# Designing a minibinder for DNA polymerase III subunit chi

Our target is DNA polymerase III subunit chi from Calditrichota bacterium.

Target sequence: MKKPIVLFVELKIASKNKYVCDIAEKLFDNNISVSIFTNELKSANQLNDLLWTWKQDSFIPHSISTAENGSSDPVSISSSIDLIPQTEALILFDPLPLNELEKFKLVFDFAEVYHSEKKQESRQRFKQMRDSEKFDLHFTQLGAILAKKTISLEQVN

Starting binder sequence: MASEKERKQEKRRRYFVLYLKRDLKKLAKVKGISEEEVEEILDKLEKMAEDPEGFRKLKRLMMRQEEIFEEFLELLKEVREELER

Here is the predicted structure of the unmutated complex.
């Protein structure tokens, strides 16, 4: 099995909700299934609502995965580790333990450089993933992701 | 030849109609409405989704599932009246 690709996306402003929507759209356009994880149901509900309204003339199929109704949509949002659908990509609105990331081919995390404590926390996650040697780690920006014509689920040399 | 923007928009519209149909079928089961009655309004739904104002209205209804049932009944009434002229 090849190592999961992990992209740390730079956040210079507190706009993670918007960035998550942009990334989810890019993945959907590339026919890549997506799970989004949040710590709290409140954050999941806010993302769910934003995906309905953030682009007036667009639609991305999405739903929240619950114990009663697991999401089979191309974009799913979960606030419980046990309810995360096995999709091709994972977007970490909030962090997960490293062993949970190994299940996915492509993972997005965030480097929140606008906030000193969150910046330091993201540096620690990056270091932990690097030191584990289980991930193909990259630091990038949203513009670079959106500029790509296609998104690869595997490393290309 | 359609542009990449136009192909992207067509994909979005197709998915929207599919998911709207899915949600209406789930609602119909809960409210005791037949799948045949859902099928009666499909052409009207697709036409509504092609219009920008119709598309935005249907998206708001899908977001607020309580209101989608009332709109479904209104659309069904309109289709039946058009067929009975």
């Amino acid at each position: 099995m090849k190592k999961p690709i992990v992209l740390f996306v730079e956040l210079k402003i507190a706009s993670k909700n918007k960035y998550v929507c942009d990334i989810a759209e890019k993945l959907f356009d590339n026919n890549i299934s997506v799970s989004i994880f949040t710590n709290e149901l409140k954050s999941a509900n806010q993302l769910n609502d934003l995906l309905w309204t953030w682009k007036q003339d667009s639609f991305i199929p999405h739903s929240i995965s619950t114990a009663e109704n697991g999401s089979s949509d191309p974009v799913s949002i979960s606030s419980s580790i046990d309810l995360i659908p096995q999709t091709e990509a994972l977007i970490l609105f909030d962090p997960l333990p490293l062993n949970e990331l190994e299940k996915f081919k492509l993972v997005f995390d965030f480097a929140e450089v606008y906030h000193s404590e969150k910046k330091q926390e993201s540096r620690q996650r990056f270091k932990q993933m690097r030191d584990s040697e289980k991930f193909d780690l990259h630091f990038t920006q949203l513009g670079a992701i959106l500029a790509k014509k296609t998104i690869s689920l595997e490393q290309v040399n | 030849m359609a542009s990449e923007k136009e192909r992207k928009q067509e994909k979005r519209r197709r998915y929207f109609v599919l998911y709207l149909k899915r949600d209406l079928k789930k609602l119909a089961k809960v409210k005791g409405i037949s799948e045949e009655e859902v099928e009666e309004i499909l052409d009207k739904l697709e036409k509504m989704a092609e219009d920008p104002e119709g598309f935005r209205k249907l998206k708001r209804l899908m977001m607020r599932q309580e209101e989608i049932f009332e709109e479904f009944l209104e659309l069904l009434k309109e289709v039946r009246e058009e067929l009975e002229r």

Every structure here is computed, and every effect on binding comes from a model's assessment of the predicted interface, not from a measurement.

## Around the target's D57, F59 and D73

Let's begin with F55->H, in the binder's third helix. The predicted verdict is essentially unchanged binding, so the starting design remains the running best. The phenylalanine rests against the target's D57, S58 and F59, whereas the smaller, more polar histidine only grazes them. Contacts also shift elsewhere, with some gained and some lost, so this position appears to have some latitude.

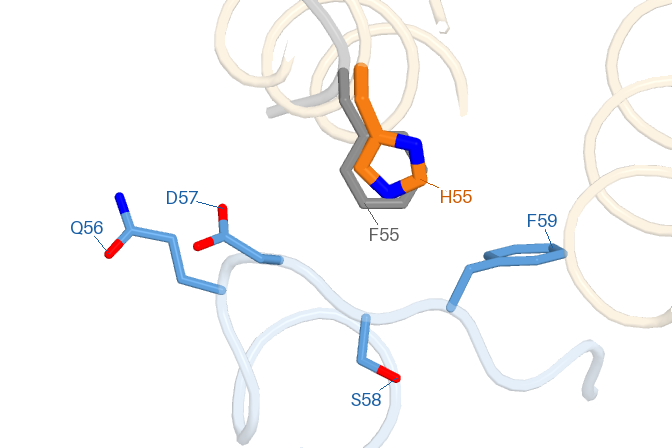
F55->H beside the target's Q56, D57, S58 and F59, with the old side chain in gray, the new one in orange and the target's residues in blue. Only one of the repeated predictions is pictured each time, with dashes for its possible hydrogen bonds; the text follows the consensus of the predictions, so the two can differ.

Now take R22->K, in the first helix. The computed binding outcome, with the running best as the point of comparison, is a wash, and we keep the arginine. It forms a salt bridge with the target's D73. Lysine has the same charge but finds no lasting partner, which suggests that this bridge contributes little.

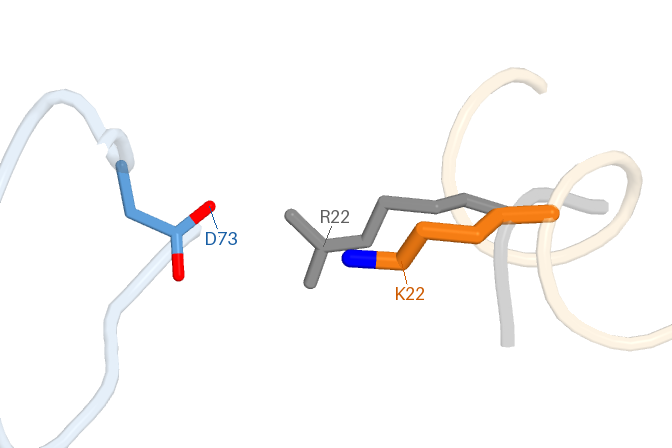
R22->K with the target's D73.

For F16->D, also in the first helix, the prediction comes down to a major setback. The binder's phenylalanine lies against the target's F59, and with aspartate the model can no longer place the binder reliably. We have swapped a hydrophobic ring for a charge that prefers water, probably a poor match for an aromatic neighbor.

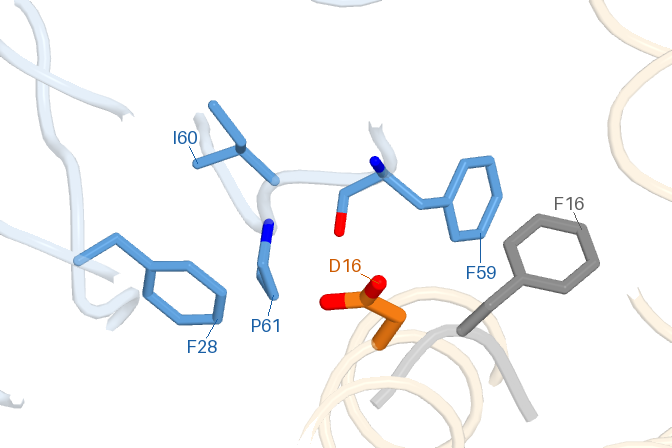
F16->D near the target's F28, F59, I60 and P61.

The modelled verdict on R12->L is reduced binding. This first-helix arginine touches the target's E25 and F59, forms salt bridges with E25 and D29, and hydrogen-bonds to S58 and the backbone of F59. The mutant has no dependable docking arrangement for us to inspect. Leucine is shorter and branched, so it may lack the reach or shape to make up for those interactions.

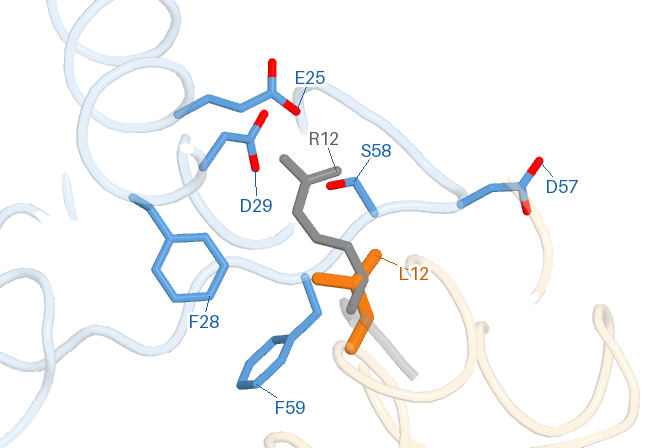
R12->L among the target's E25, F28, D29, S58 and F59.

## The target's W52 and the loop that follows it

We move to the binder's third helix for M63->D. Against the running best, the expected outcome is a heavy loss. Methionine lies across D49, W52 and T53 on a target helix, while the mutant's position is uncertain. Aspartate would remove that flexible nonpolar surface and bring a negative charge close to the target's D49, and either could hurt.

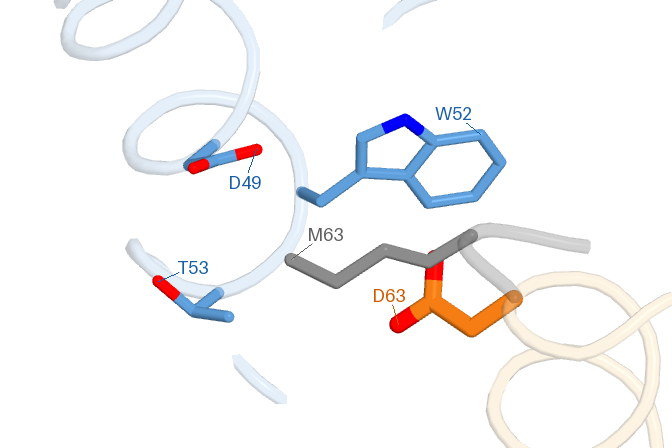
M63->D beside the target's D49, W52 and T53.

Here is a mutant with three changes in the first helix: R12->A, Y15->K and F16->Y. In short, the model predicts a severe setback. In the running best, all three positions touch the target's F59, and the binder's Y15 also meets the target's F28 and P61. The mutant yields no trustworthy complex. Shrinking one side chain and making the others more polar plausibly spoils this cluster, but we cannot divide the blame.

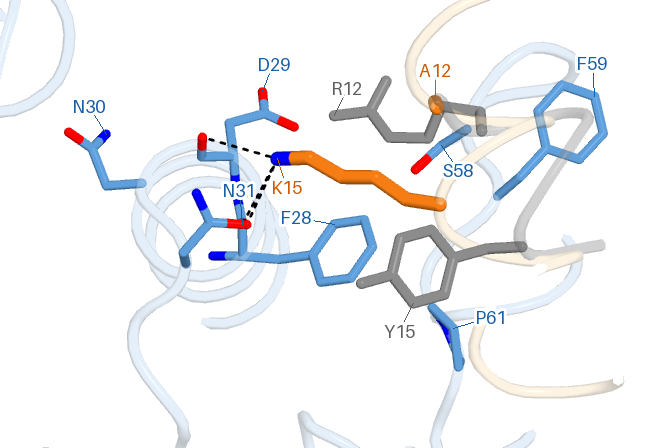
R12->A and Y15->K near the target's F28, D29, S58, F59 and P61.

The predicted verdict on K59->E is sharply reduced binding. From the third helix, the binder's K59 hydrogen-bonds to the backbone of the target's W52, K55, Q56 and S58. With glutamate, the model cannot settle on an arrangement. Lysine's amino group can donate hydrogen bonds to backbone carbonyl oxygens, whereas a carboxylate would repel them, which probably explains the result.

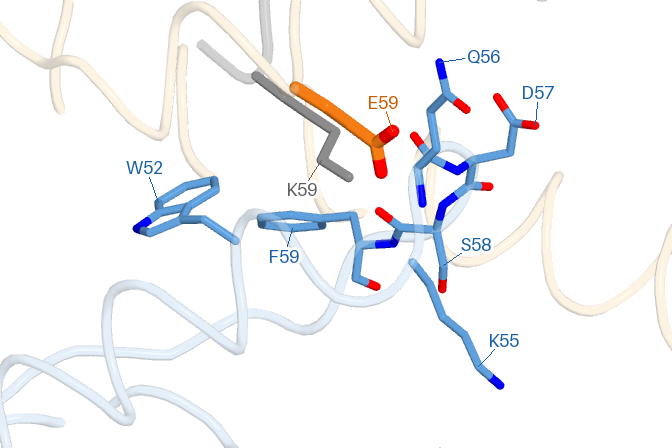
K59->E, laid onto the earlier design's pose, with the target's W52, K55, Q56 and S58.

## The faces of the target's F28, F59 and W52

Consider R12->Y. The computed outcome relative to the running best is a gain, and this mutant takes over. Tyrosine gives up arginine's salt bridges but hydrogen-bonds to the same target residues, E25 and D29, and lies against E25, F28, S58 and F59. The contact with F28 is new. My reading is that filling the space by these aromatic residues matters more here than positive charge.

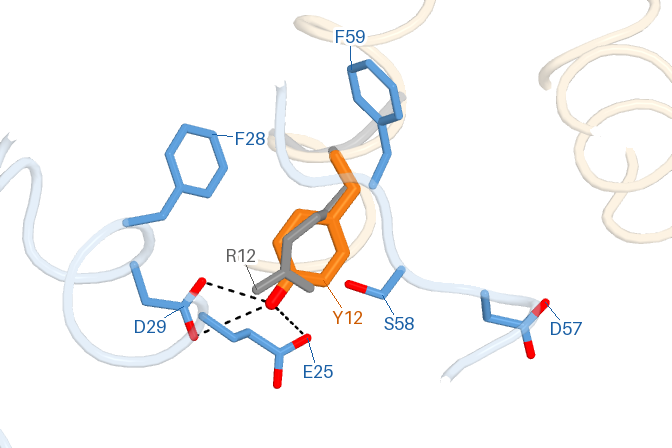
R12->Y among the target's E25, F28, D29, S58 and F59.

For M62->I, in the third helix, the prediction amounts to a setback, so methionine stays. Both side chains touch the target's W52, and the contacts do not explain the difference. Isoleucine branches close to the backbone and may sit less comfortably in the helix.

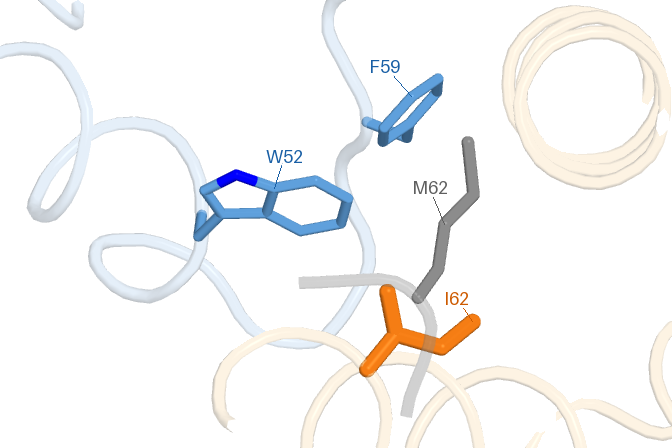
M62->I beside the target's W52 and F59.

The next mutant combines K8->R, Y12->M and F16->L in the first helix. The modelled verdict is improved binding, and all three go into the running best. R8 keeps the lysine's contact and salt bridge with the target's D29. M12 loses the tyrosine's hydrogen bonds and its contact with the target's F28, but still meets E25, S58 and F59. L16 stays against the target's F59, which the binder's K59 now touches too.

We cannot credit any single change. Notice, though, that position 12 evidently can do without polar contacts in this setting, and position 16 without a ring.

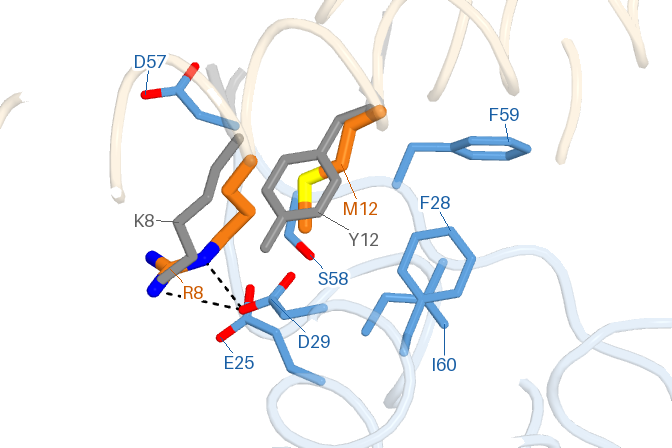
Y12->M and K8->R near the target's E25, F28, D29, S58 and F59.

## The target's acidic side chains and the binder's periphery

Now we have Q9->H and Y19->N in the first helix, with R56->N in the third. Compared with the running best, the expected outcome is a large loss. In that design, the binder's Q9 hydrogen-bonds to the backbone of the target's D57. The binder's Y19 covers the target's F59 and P61, and both touches and hydrogen-bonds to D73. The binder's R56 meets the target's Q56 and forms a salt bridge with D57. The mutant cannot be positioned with confidence. The short asparagines may fail to reach these partners, but no change is isolated.

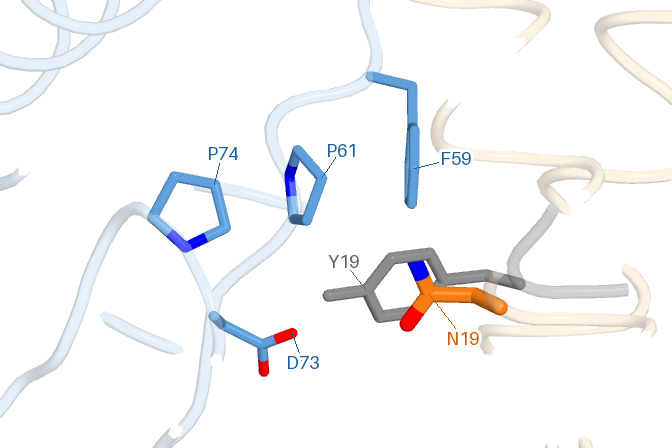
Y19->N near the target's F59, P61, D73 and P74.

The short version for R64->K, in a binder loop, is a predicted setback. Neither side chain holds a consistent contact with the target. The binder's K59 shifts its packing from the target's F59 to S58, but that offers no clear explanation.

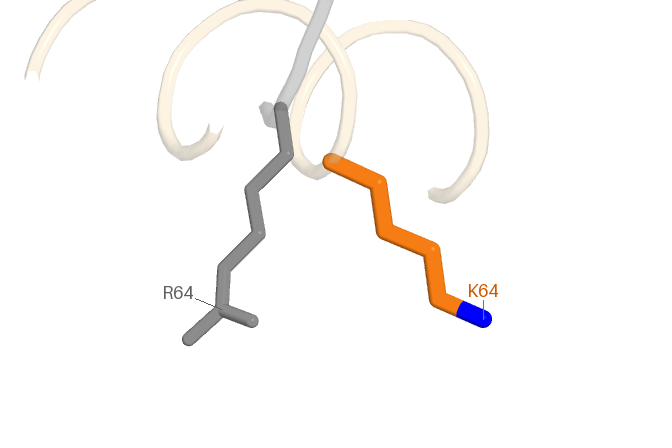
R64->K, with no target residue close enough to be drawn.

The computed verdict on R22->Y is weaker binding. In the running best, this arginine only brushes the target's D73, and tyrosine makes no persistent contact. Since lysine was tolerated earlier, a positive charge near this acidic residue may help even without a firm bridge.

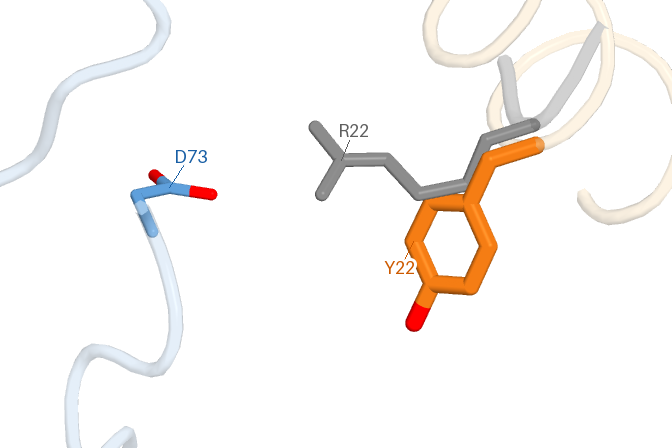
R22->Y with the target's D73.

Take E4->M, R8->F and K11->I together, near the start of the first helix. Set against the running best, the modelled outcome is a steep loss. The binder's E4 has no regular partner, but its R8 pairs with the target's D29. Its K11 leans on the target's F28 and hydrogen-bonds to that residue's backbone and to N31. The model finds no convincing placement for the mutant. Hydrophobic side chains cannot supply these polar interactions, which is a likely cause, although we cannot single out one change.

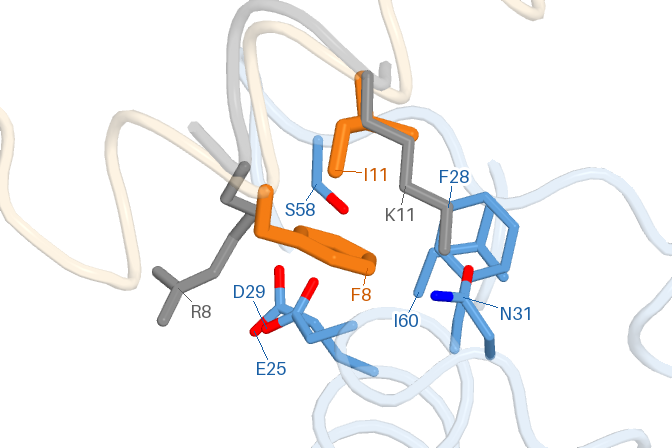
K11->I and R8->F, laid onto the earlier design's pose, near the target's E25, F28, D29 and N31.

## Along the binder's first helix

For L16->I, the prediction adds up to a large setback. Both isomers touch the target's F59. In the mutant, the binder's M12 loses contact with the target's E25, and the binder's K59 gains one with the target's S58. These small shifts hardly explain so large an effect. Perhaps branching next to the backbone, which neither leucine nor phenylalanine has, disturbs the helix or its fit.

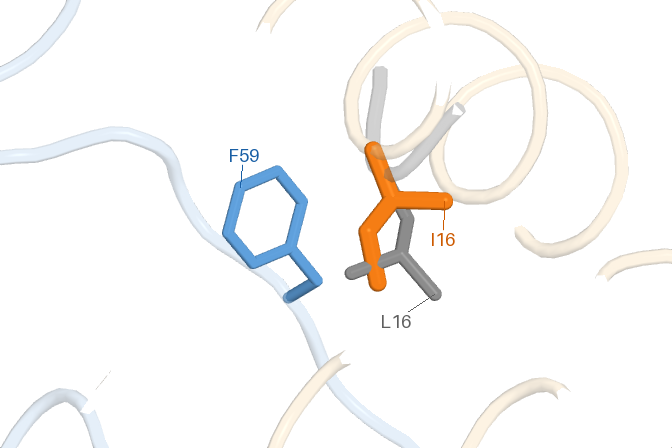
L16->I beside the target's F59.

The predicted verdict on Q9->Y is reduced binding. Glutamine hydrogen-bonds to the backbone of the target's D57, while the bulkier tyrosine makes no stable contact. The binder's R8 gains a salt bridge with the target's E25, but apparently that does not compensate.

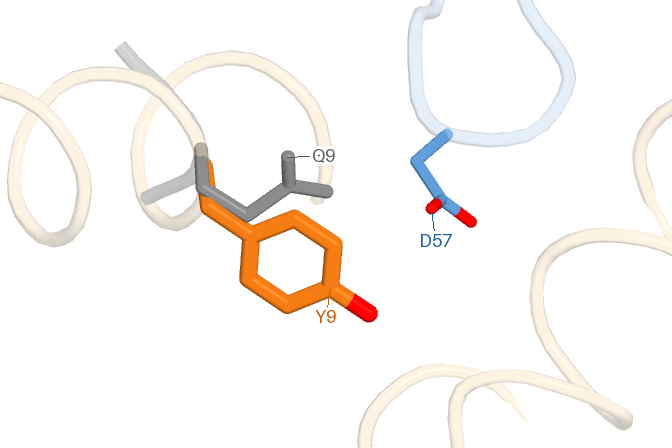
Q9->Y with the target's D57.

With R8->H, the computed outcome against the running best is a loss. Arginine forms a salt bridge with the target's D29. Histidine instead hydrogen-bonds to E25 and D29 and rests against E25, which the binder's M12 leaves for the target's F28. Histidine is mostly uncharged at neutral pH, so I infer that this acidic patch prefers a full positive charge.

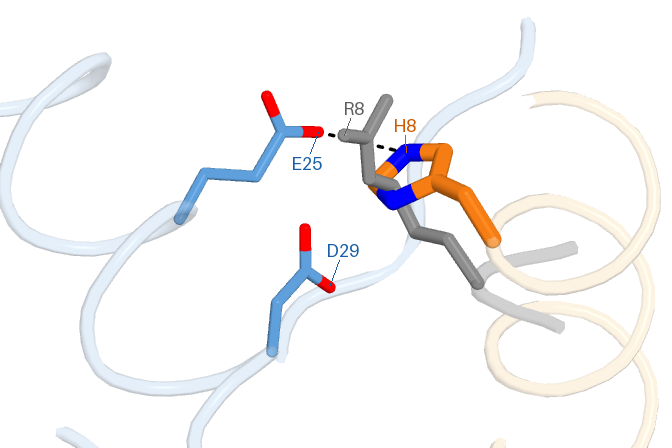
R8->H beside the target's E25 and D29.

Our summary for Y15->L is a predicted improvement, and the change is kept. Leucine touches the same target residues as tyrosine: F28, F59 and P61. Elsewhere, the binder's R8 and R64 gain salt bridges with the target's E25 and D49, respectively, and the binder's K59 settles against the target's S58. The binder's K11 lets go of the target's F28, and R8 lies less closely against D29 while keeping that bridge. The smaller side chain may let the binder seat itself better on this hydrophobic patch.

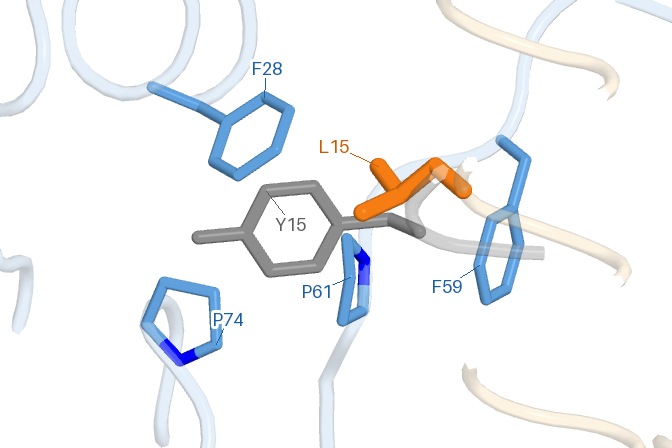
Y15->L among the target's F28, F59, P61 and P74.

## What the target wants from a binder

That mutant is the best design overall. It differs from the start by K8->R, R12->M, Y15->L and F16->L, its interface is modelled with confidence, and its predicted binding is far better.

Final binder sequence: MASEKERRQEKMRRLLVLYLKRDLKKLAKVKGISEEEVEEILDKLEKMAEDPEGFRKLKRLMMRQEEIFEEFLELLKEVREELER

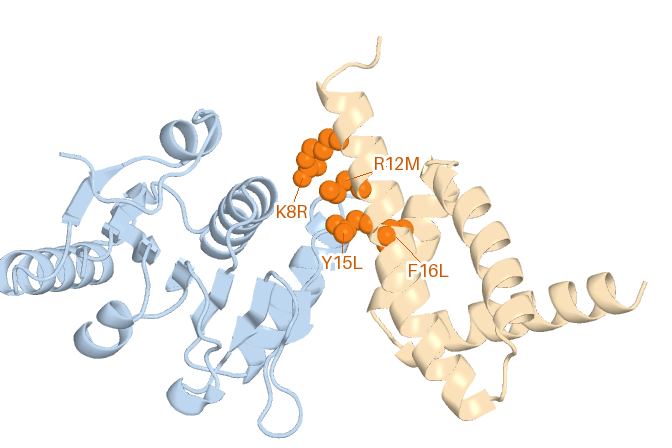
The whole final complex, with the target in pale blue, the binder in pale orange and the side chains that differ from the start as orange spheres.

So what should you take away? The predictions favor a largely hydrophobic cluster around the target's F59, extending to F28 and P61, supplied by the binder's M12, L15, L16 and Y19. Shape appears to matter: methionine and tyrosine both feature in improved designs at position 12, while leucine fares worse than arginine there. At the target's W52, the predictions favor keeping the binder's methionines at 62 and 63.

Around these patches, the predictions favor hydrogen-bond donors for the target's backbone, namely the binder's K59 and Q9, and a positive charge at position 8 facing the target's E25 and D29. The binder's R22, R56 and R64 pair with the target's D73, D57 and D49, respectively, though the individual value of those bridges is less certain. Binder position 22 tolerates lysine, and 55 tolerates histidine.

The predictions argue against acidic residues at binder positions 16, 59 and 63, isoleucine at 16 and 62, tyrosine at 9 and 22, histidine at 8 and lysine at 64. They also discourage making the binder's polar stretch around positions 4, 8 and 11 hydrophobic all at once.